Designing a minibinder against a Hymenobacter lipoprotein

A protein surface made of strands and loops poses a mixed chemical problem. Its aromatic rings and prolines benefit from being covered, but its backbone groups and charged side chains give up water when a partner arrives and need something in return. The site considered here, on a lipoprotein from Hymenobacter, presents all of these to an 85-residue minibinder. All structures and binding outcomes below come from computational prediction, not from measurement.

Target sequence: MEPEPAPADTQAAFEADFSLQHQQQAFLPGMTQPELTVRLEELKYTFCPEGLMCFVGPSAWPELNVTDAQGRTQRVVFTPFNAQRVPSTAWLDTTSVRANNRRYVFTYQRWQIVKPLGRGVYPGKSDFTLWFRINRIGK

Starting binder: SDRIREIVASYAPRIAAARSKADLARLSREIRADLDRRLGDPDARYTLNFELNSAGGRRFILLSVTVRRRGSRVLEYYPFAFRRR

Predicted structure:
């Protein structure tokens, strides 16, 4: 069985909402000489299919691979499950990333399943669309 | 969508201080009522699911806010994580 191909690369603007599917890559601010390249590398999730009883509610937690203008990569983790440190008692789904000699604030906003699922159907990673925003902070 | 995140975020201190599942259930009703009133979308329904979690020796509360709109097949979820006191 052949693996499903990754979604097509896309581009996104800073300070604007954009979405990623699992294994999709976005270039910011565009594909020509991008400042950042962001890939949704890993997605951990729980889901309760319609018509079933579940002990846990729905959740989806992304891990991103972020590449800077010089090709250096780092992993950006929003989930507390993989973080060595959980820095805030009032933590929202944001994190600060240093790259290109500056600071960015990544916000993980929401996730969607846009295609209807049948009753009792558990979604795969390809069914998820996650929404982000990246704000550039001063020097 | 930014409005949902702002409203829920304003409850962060109360969520972090919750001592029981009963506290979280009461907060769920309060937050849902606040979302209904302030967003004013008659077609939207909000469901809040809290989960107490422990990972890497840390305790935290996960919240998922599910939004369903009448006449829409799209399911939309807003994730939140709060460090527990």
């Amino acid at each position: 069985m052949e693996p499903e191909p990754a979604p097509a690369d896309t581009q996104a603007a800073f300070e604007a909402d954009f979405s990623l599917q699992h294994q999709q890559q976005a270039f910011l601010p565009g594909m020509t000489q991008p400042e950042l390249t962001v890939r949704l590398e890993e997605l951990k999730y729980t889901f309760c299919p319609e018509g079933l009883m579940c002990f846990v509610g729905p959740s989806a937690w992304p891990e991103l691979n972020v590449t800077d203008a010089q090709g250096r990569t780092q992993r950006v983790v929003f989930t507390p499950f993989n973080a060595q440190r959980v820095p805030s008692t009032a933590w929202l789904d944001t994190t600060s990333v240093r790259a290109n000699n500056r600071r960015y604030v990544f916000t993980y906003q929401r996730w969607q399943i846009v295609k209807p699922l049948g009753r009792g159907v558990y979604p795969g990673k390809s069914d998820f669309t996650l929404w982000f925003r990246i704000n550039r902070i001063g020097k | 969508s930014d409005r949902i995140r702002e409203i829920v975020a304003s409850y962060a201190p109360r969520i972090a201080a919750a001592r029981s599942k009963a506290d979280l259930a009461r907060l769920s009703r309060e937050i849902r009522a606040d979302l209904d009133r302030r967003l004013g979308d008659p077609d939207a329904r909000y469901t809040l699911n809290f989960e107490l979690n422990s990972a890497g020796g840390r305790r935290f509360i996960l919240l998922s806010v599910t939004v369903r709109r009448r006449g829409s097949r799209v399911l939309e979820y807003y994730p939140f994580a709060f460090r527990r006191r």

The starting binder meets the target mainly through three strands, the third of which pairs with the backbone of target Trp111. Each design makes one or more swaps in the binder and is compared with the reference, meaning the best design so far.

R58W replaces an arginine on the binder's second strand that hydrogen-bonds to the backbone of target Gln84 and leans on Val86. The swap is predicted to be harmless, but brings no gain and is not kept. The tryptophan finds no lasting partner, which suggests that the arginine's contacts contribute little.

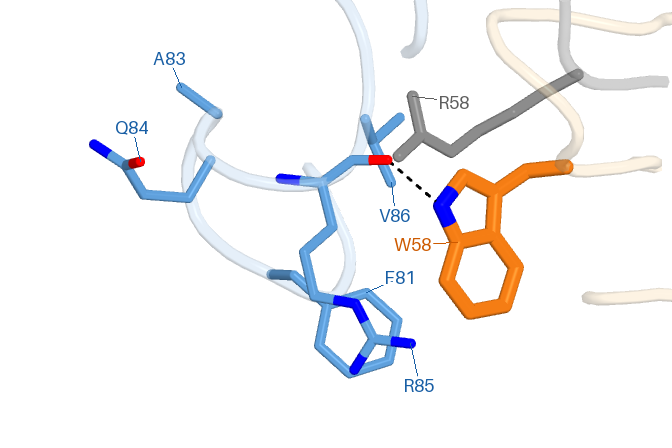
R58W near target Phe81, Gln84 and Val86, with the old side chain in gray, the new one in orange and target residues in blue. Only one of the repeated predictions is pictured each time, with dashes for its possible hydrogen bonds; the discussion ignores those that don't recur across predictions.

V74Q changes a binder loop valine that rests against target Val114. This is predicted to boost binding, and the design becomes the reference. The glutamine lies against target Gln112. Elsewhere, binder Glu51 gains a hydrogen bond to the backbone of target Gly57, while binder Leu75 loses its backbone bond to target Ile113. An amide may suit the polar Gln112, though the wider shifts could also matter.

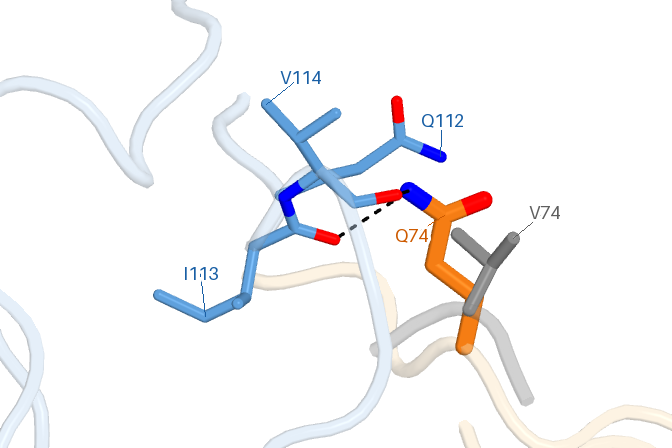
V74Q beside target Gln112, Ile113 and Val114.

Q74L exchanges that glutamine, which touches target Gln112, for leucine. The result is computed to be unfavorable, so glutamine stays. Leucine reaches both Gln112 and Val114 on the target, but the hydrogen bond from binder Glu51 disappears. Extra nonpolar contact here apparently cannot replace what the amide offers.

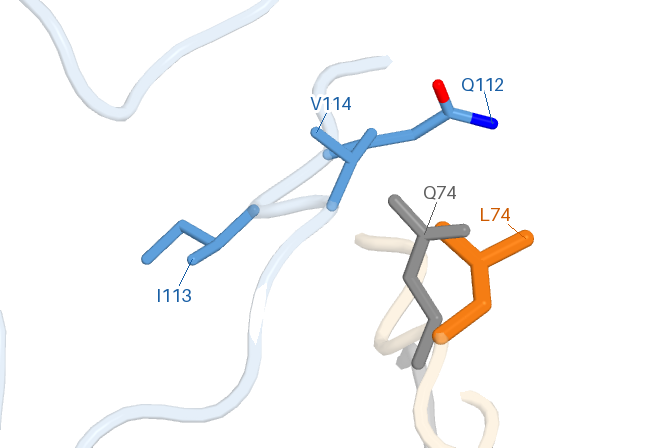
Q74L beside target Gln112, Ile113 and Val114.

R5Q and L62I come together. Arg5, on the binder's first helix, touches target Gln109, and Leu62, on its second strand, touches target Pro80. The pair is predicted to be harmful and is dropped. The new glutamine moves to target Trp91 and the isoleucine to target Trp61. Either the lost charge or the altered branching could be responsible.

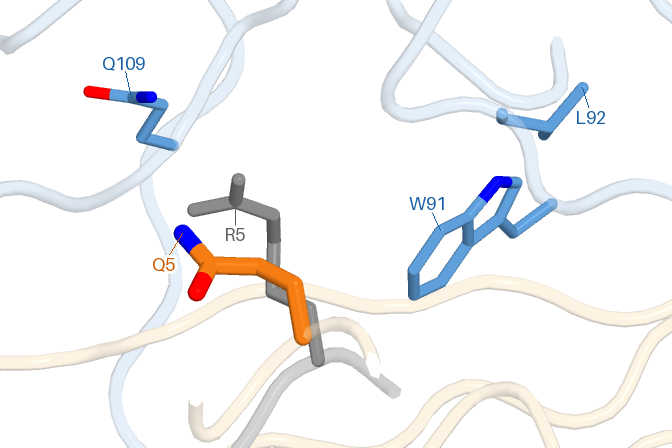
R5Q with target Trp91, Leu92 and Gln109.

A81G removes a methyl group from the binder's third strand, where it only grazes target Trp91. The swap is computed to be neutral, and the reference stands. Glycine makes glancing contact with target Trp91, Leu92 and Asp93, so the methyl probably does little in this pose.

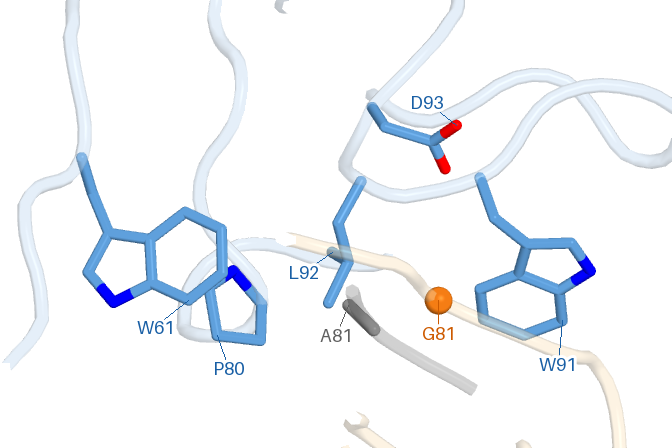
A81G among target Trp61, Pro80, Trp91, Leu92 and Asp93.

R5I and Q74S alter the binder residues that touch target Gln109 and Gln112, respectively. Together they are predicted to diminish binding, and neither is kept. The isoleucine settles on target Trp91 and Leu92 and the serine on Val114, while hydrogen bonds to the target backbone at Gly57 and Pro58 are lost. Both designs that remove binder Arg5 fare worse, which hints at a role for it, but neither isolates that swap.

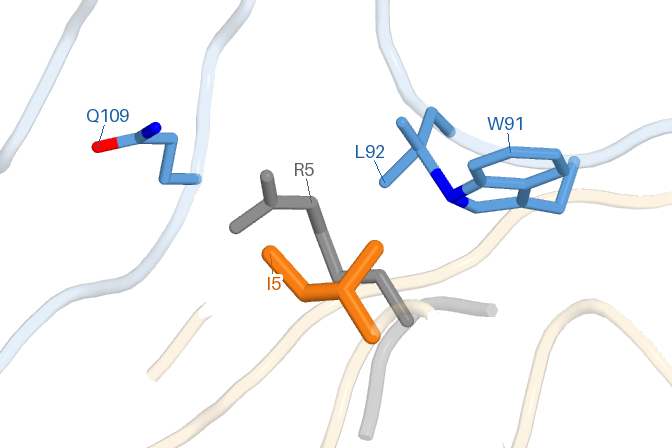
R5I with target Trp91, Leu92 and Gln109.

E51Q neutralizes the first-strand glutamate that hydrogen-bonds to the backbone of target Gly57. Predicted binding is essentially unchanged, so glutamate remains. The glutamine rests on target Val56 instead, suggesting that neither the charge nor that bond is essential.

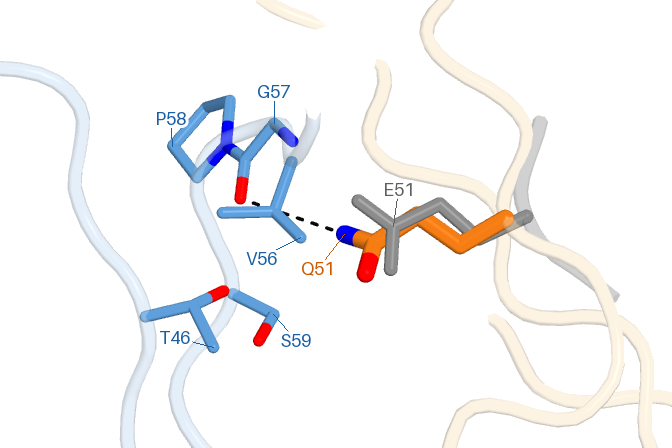
E51Q near target Val56, Gly57, Pro58 and Ser59.

A81F puts a large ring in place of the alanine that brushes target Trp91. This is computed to be unfavorable and is set aside. The ring contacts target Trp61, Pro80 and Leu92, but binder Ser64 loses its hydrogen bond to the backbone of target Pro58. The glycine design loses that bond too without penalty, so crowding is the likelier cause.

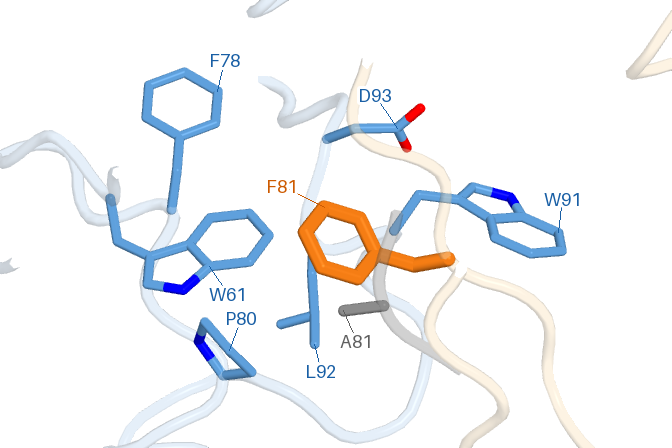
A81F among target Trp61, Pro80, Trp91 and Leu92.

R58H and L62E both alter the second strand. In the current reference, binder Arg58 has no stable partner, and Leu62 touches target Pro80. The combination is predicted to be harmless, though it is not adopted. The histidine meets target Ala83, and the glutamate hydrogen-bonds to target Ser59 and Trp61. These bonds may repay the cost of bringing a charge to the interface, or the swaps may offset each other.

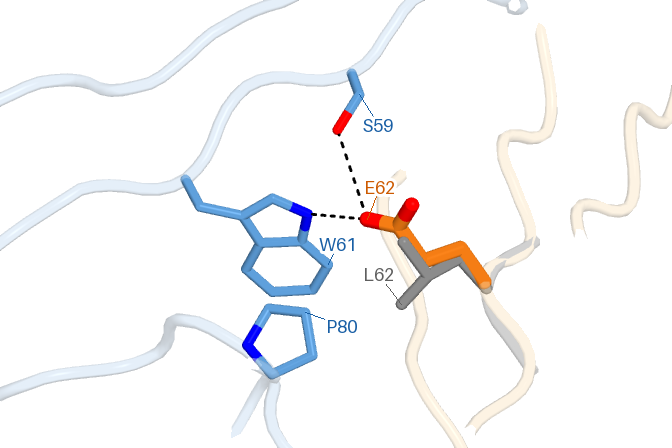
L62E with target Ser59, Trp61 and Pro80.

R58E reverses the charge of the same unengaged arginine. The computed effect is neutral, and the reference is retained. Glutamate also makes no persistent contact, as expected if this position lies at the rim of the interface.

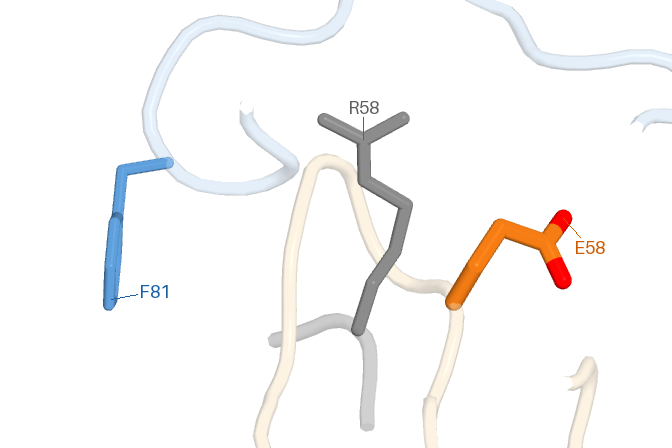
R58E near target Phe81.

Y77W enlarges a third-strand tyrosine that sits against target Pro58 and Trp111 and pairs with the Trp111 backbone. The swap is predicted to be harmful, so tyrosine stays. Tryptophan keeps those contacts, and binder Leu75 even regains its backbone bond to target Ile113. The contacts do not explain this result.

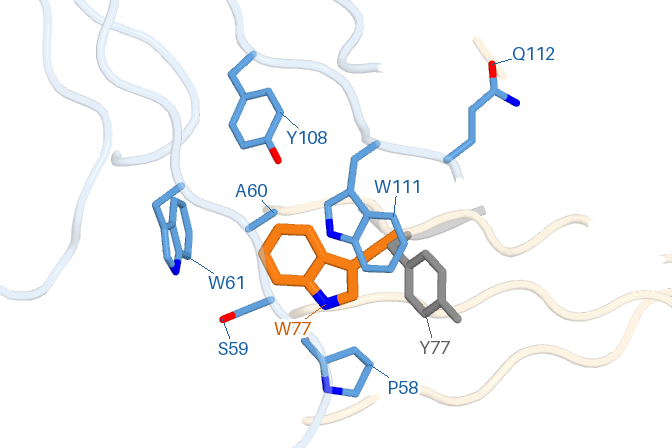
Y77W among target Pro58, Trp61, Tyr108 and Trp111.

E51K places a positive charge where glutamate bonds to the backbone of target Gly57. It is predicted to be harmless, and the reference does not change. Lysine only skims target Val56, so the sign of the charge seems unimportant here.

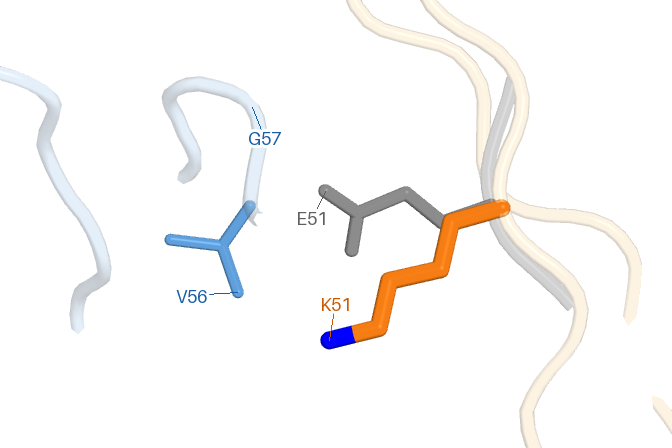
E51K near target Val56 and Gly57.

P79K replaces a third-strand proline nestled among target Trp61, Tyr108 and Trp111. This is predicted to diminish binding greatly and is discarded. No reliable bound arrangement emerges, so new contacts cannot be assigned. A long, charged side chain plausibly fits badly in so confined a space.

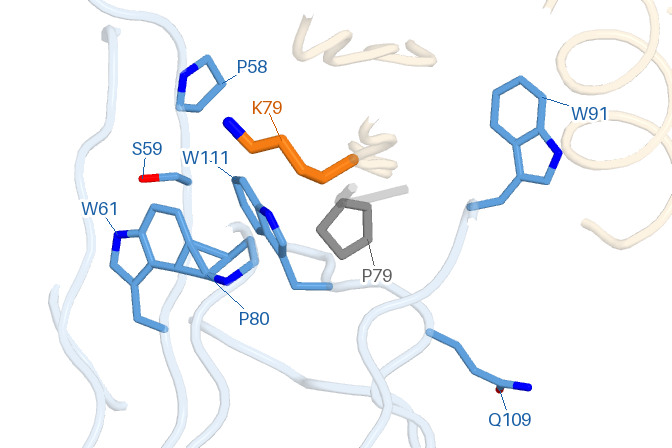
P79K with target Pro58, Ser59, Trp61 and Trp111.

E51L trades the glutamate bonded to target Gly57 for a hydrocarbon side chain. The swap is computed to be neutral and is not carried forward. Leucine simply lies against Gly57. With acidic, amide, basic and nonpolar residues faring alike, binder position 51 appears permissive.

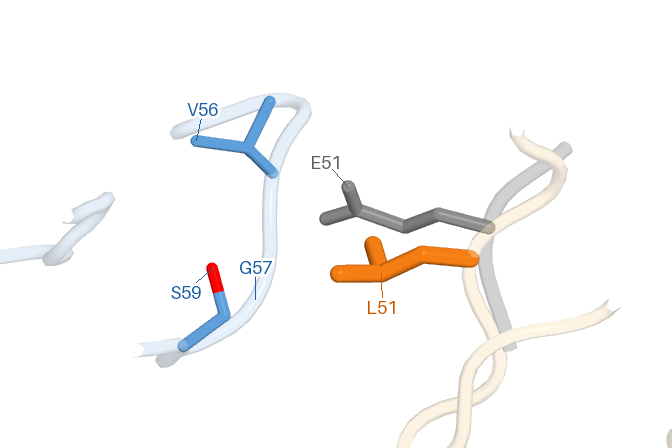
E51L near target Val56, Gly57 and Ser59.

Y78N shortens the third-strand residue that lies against target Arg110. The outcome is computed to be strongly unfavorable, and tyrosine is retained. The modelled complex is too uncertain for its contacts to be read. An aromatic ring offers an arginine a broad face, which asparagine probably cannot match.

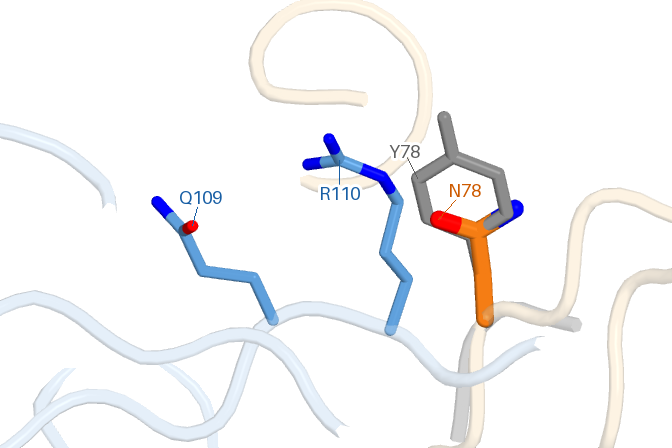
Y78N, overlaid on the reference pose, with target Gln109 and Arg110.

Y77R substitutes arginine for the tyrosine that contacts target Pro58 and Trp111. It is predicted to be very harmful and is rejected. The binder has no trustworthy placement on the target. Taken with the tryptophan design, this suggests that the site prefers an uncharged ring of about tyrosine's size.

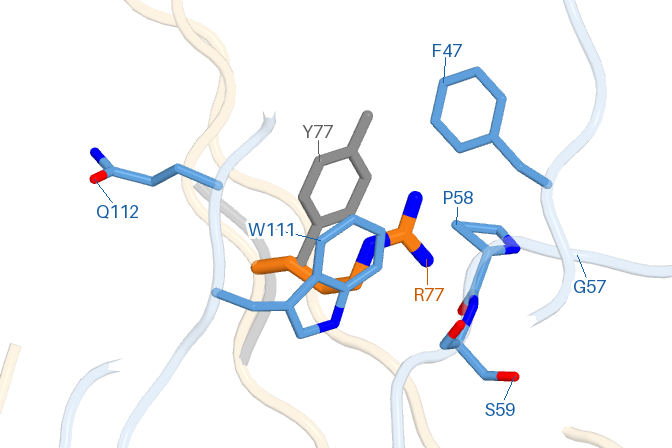
Y77R, overlaid on the reference pose, with target Phe47, Pro58 and Trp111.

P79N changes the proline that sits among target Trp61, Tyr108 and Trp111. The swap is predicted to be helpful, and this design becomes the reference. Asparagine hydrogen-bonds to target Trp111 and to the backbone of Pro58 and Ala60, while touching Ser59 and Trp61. This aromatic recess therefore holds polar groups as well. A short, neutral amide can likely satisfy them, whereas proline has no donor and lysine brings length and charge.

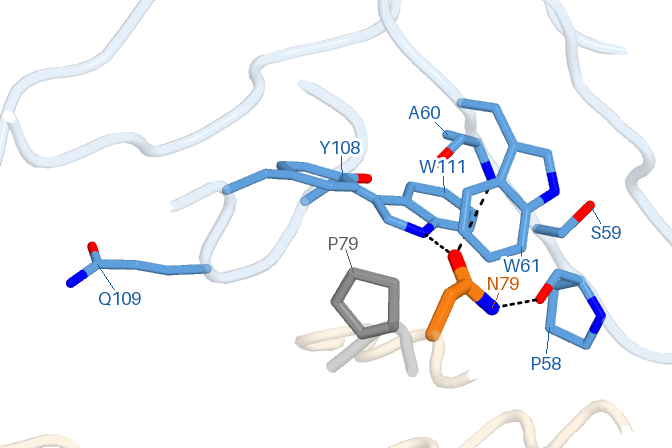
P79N among target Pro58, Ser59, Ala60, Trp61 and Trp111.

N53L and F82A are made together. Asn53, on the binder's first strand, touches target Phe81, and Phe82, on its third, touches target Ala90 and Trp91. The pair is computed to be favorable and gives a new reference. Leucine covers target Pro80 and Phe81, and alanine keeps contact with Trp91. Binder Ala12 now also reaches Trp91, and binder Asp2 forms a salt bridge with target Arg110. Leucine may better match its nonpolar patch, and removing the ring may let the helix approach, but neither swap can be credited alone.

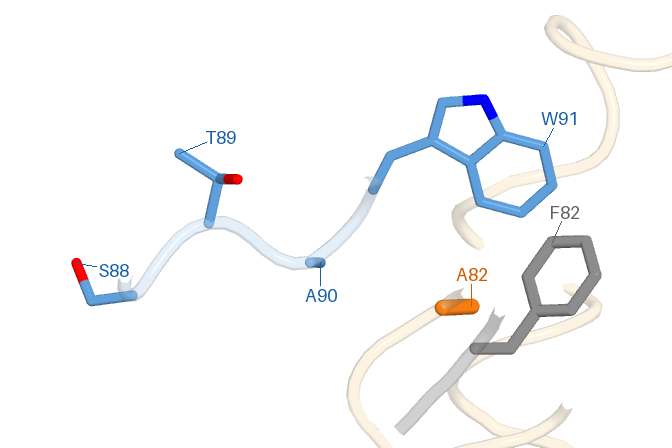
F82A beside target Ser88, Thr89, Ala90 and Trp91.

F60E replaces a second-strand phenylalanine that contacts target Pro80, Val86 and Leu92. It is predicted to diminish binding sharply and is not kept. Glutamate holds no consistent contact, and binder Leu53, Phe80 and Arg83 lose interactions too. The nonpolar patch probably offers a carboxylate nothing in exchange for the water it would shed.

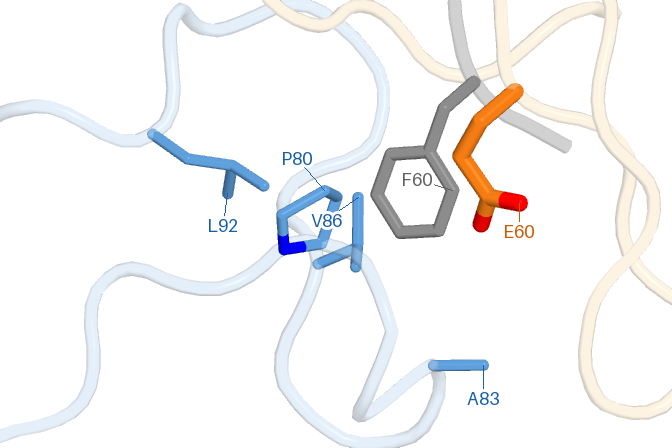
F60E with target Pro80, Ala83, Val86 and Leu92.

The best design overall carries V74Q, P79N, N53L and F82A. It is predicted to bind far better than the starting binder, and its interface is modelled with confidence.

Final binder: SDRIREIVASYAPRIAAARSKADLARLSREIRADLDRRLGDPDARYTLNFELLSAGGRRFILLSVTVRRRGSRQLEYYNFAARRR

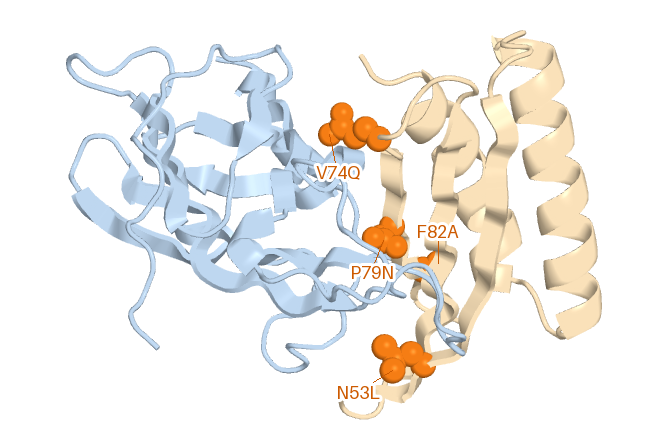
The whole final complex, with the target in pale blue, the binder in pale orange and the side chains that differ from the start as orange spheres.

For this target, the predictions favor a binder anchored by its third strand, which in the final model pairs with the target backbone at Trp111, Leu92 and Ala90. On that strand they favor tyrosine at 77 against target Pro58 and Trp111, tyrosine at 78 against target Arg110, asparagine at 79 to satisfy the polar groups near target Trp61, and a small residue at 81. Beyond it, they favor phenylalanine at binder position 60 over target Pro80, Val86 and Leu92, and glutamine at 74 beside target Gln112. Binder Leu53 and Ala82 are supported as a pair, and Arg5 more tentatively, while positions 51 and 58 tolerate varied chemistry.

The predictions argue against placing a charge at binder positions 60, 77 or 79, removing the ring at 78, or adding bulk at 77 or 81. At this site, a side chain that matches its surroundings in size and polarity is expected to do more than one that merely touches more of the target.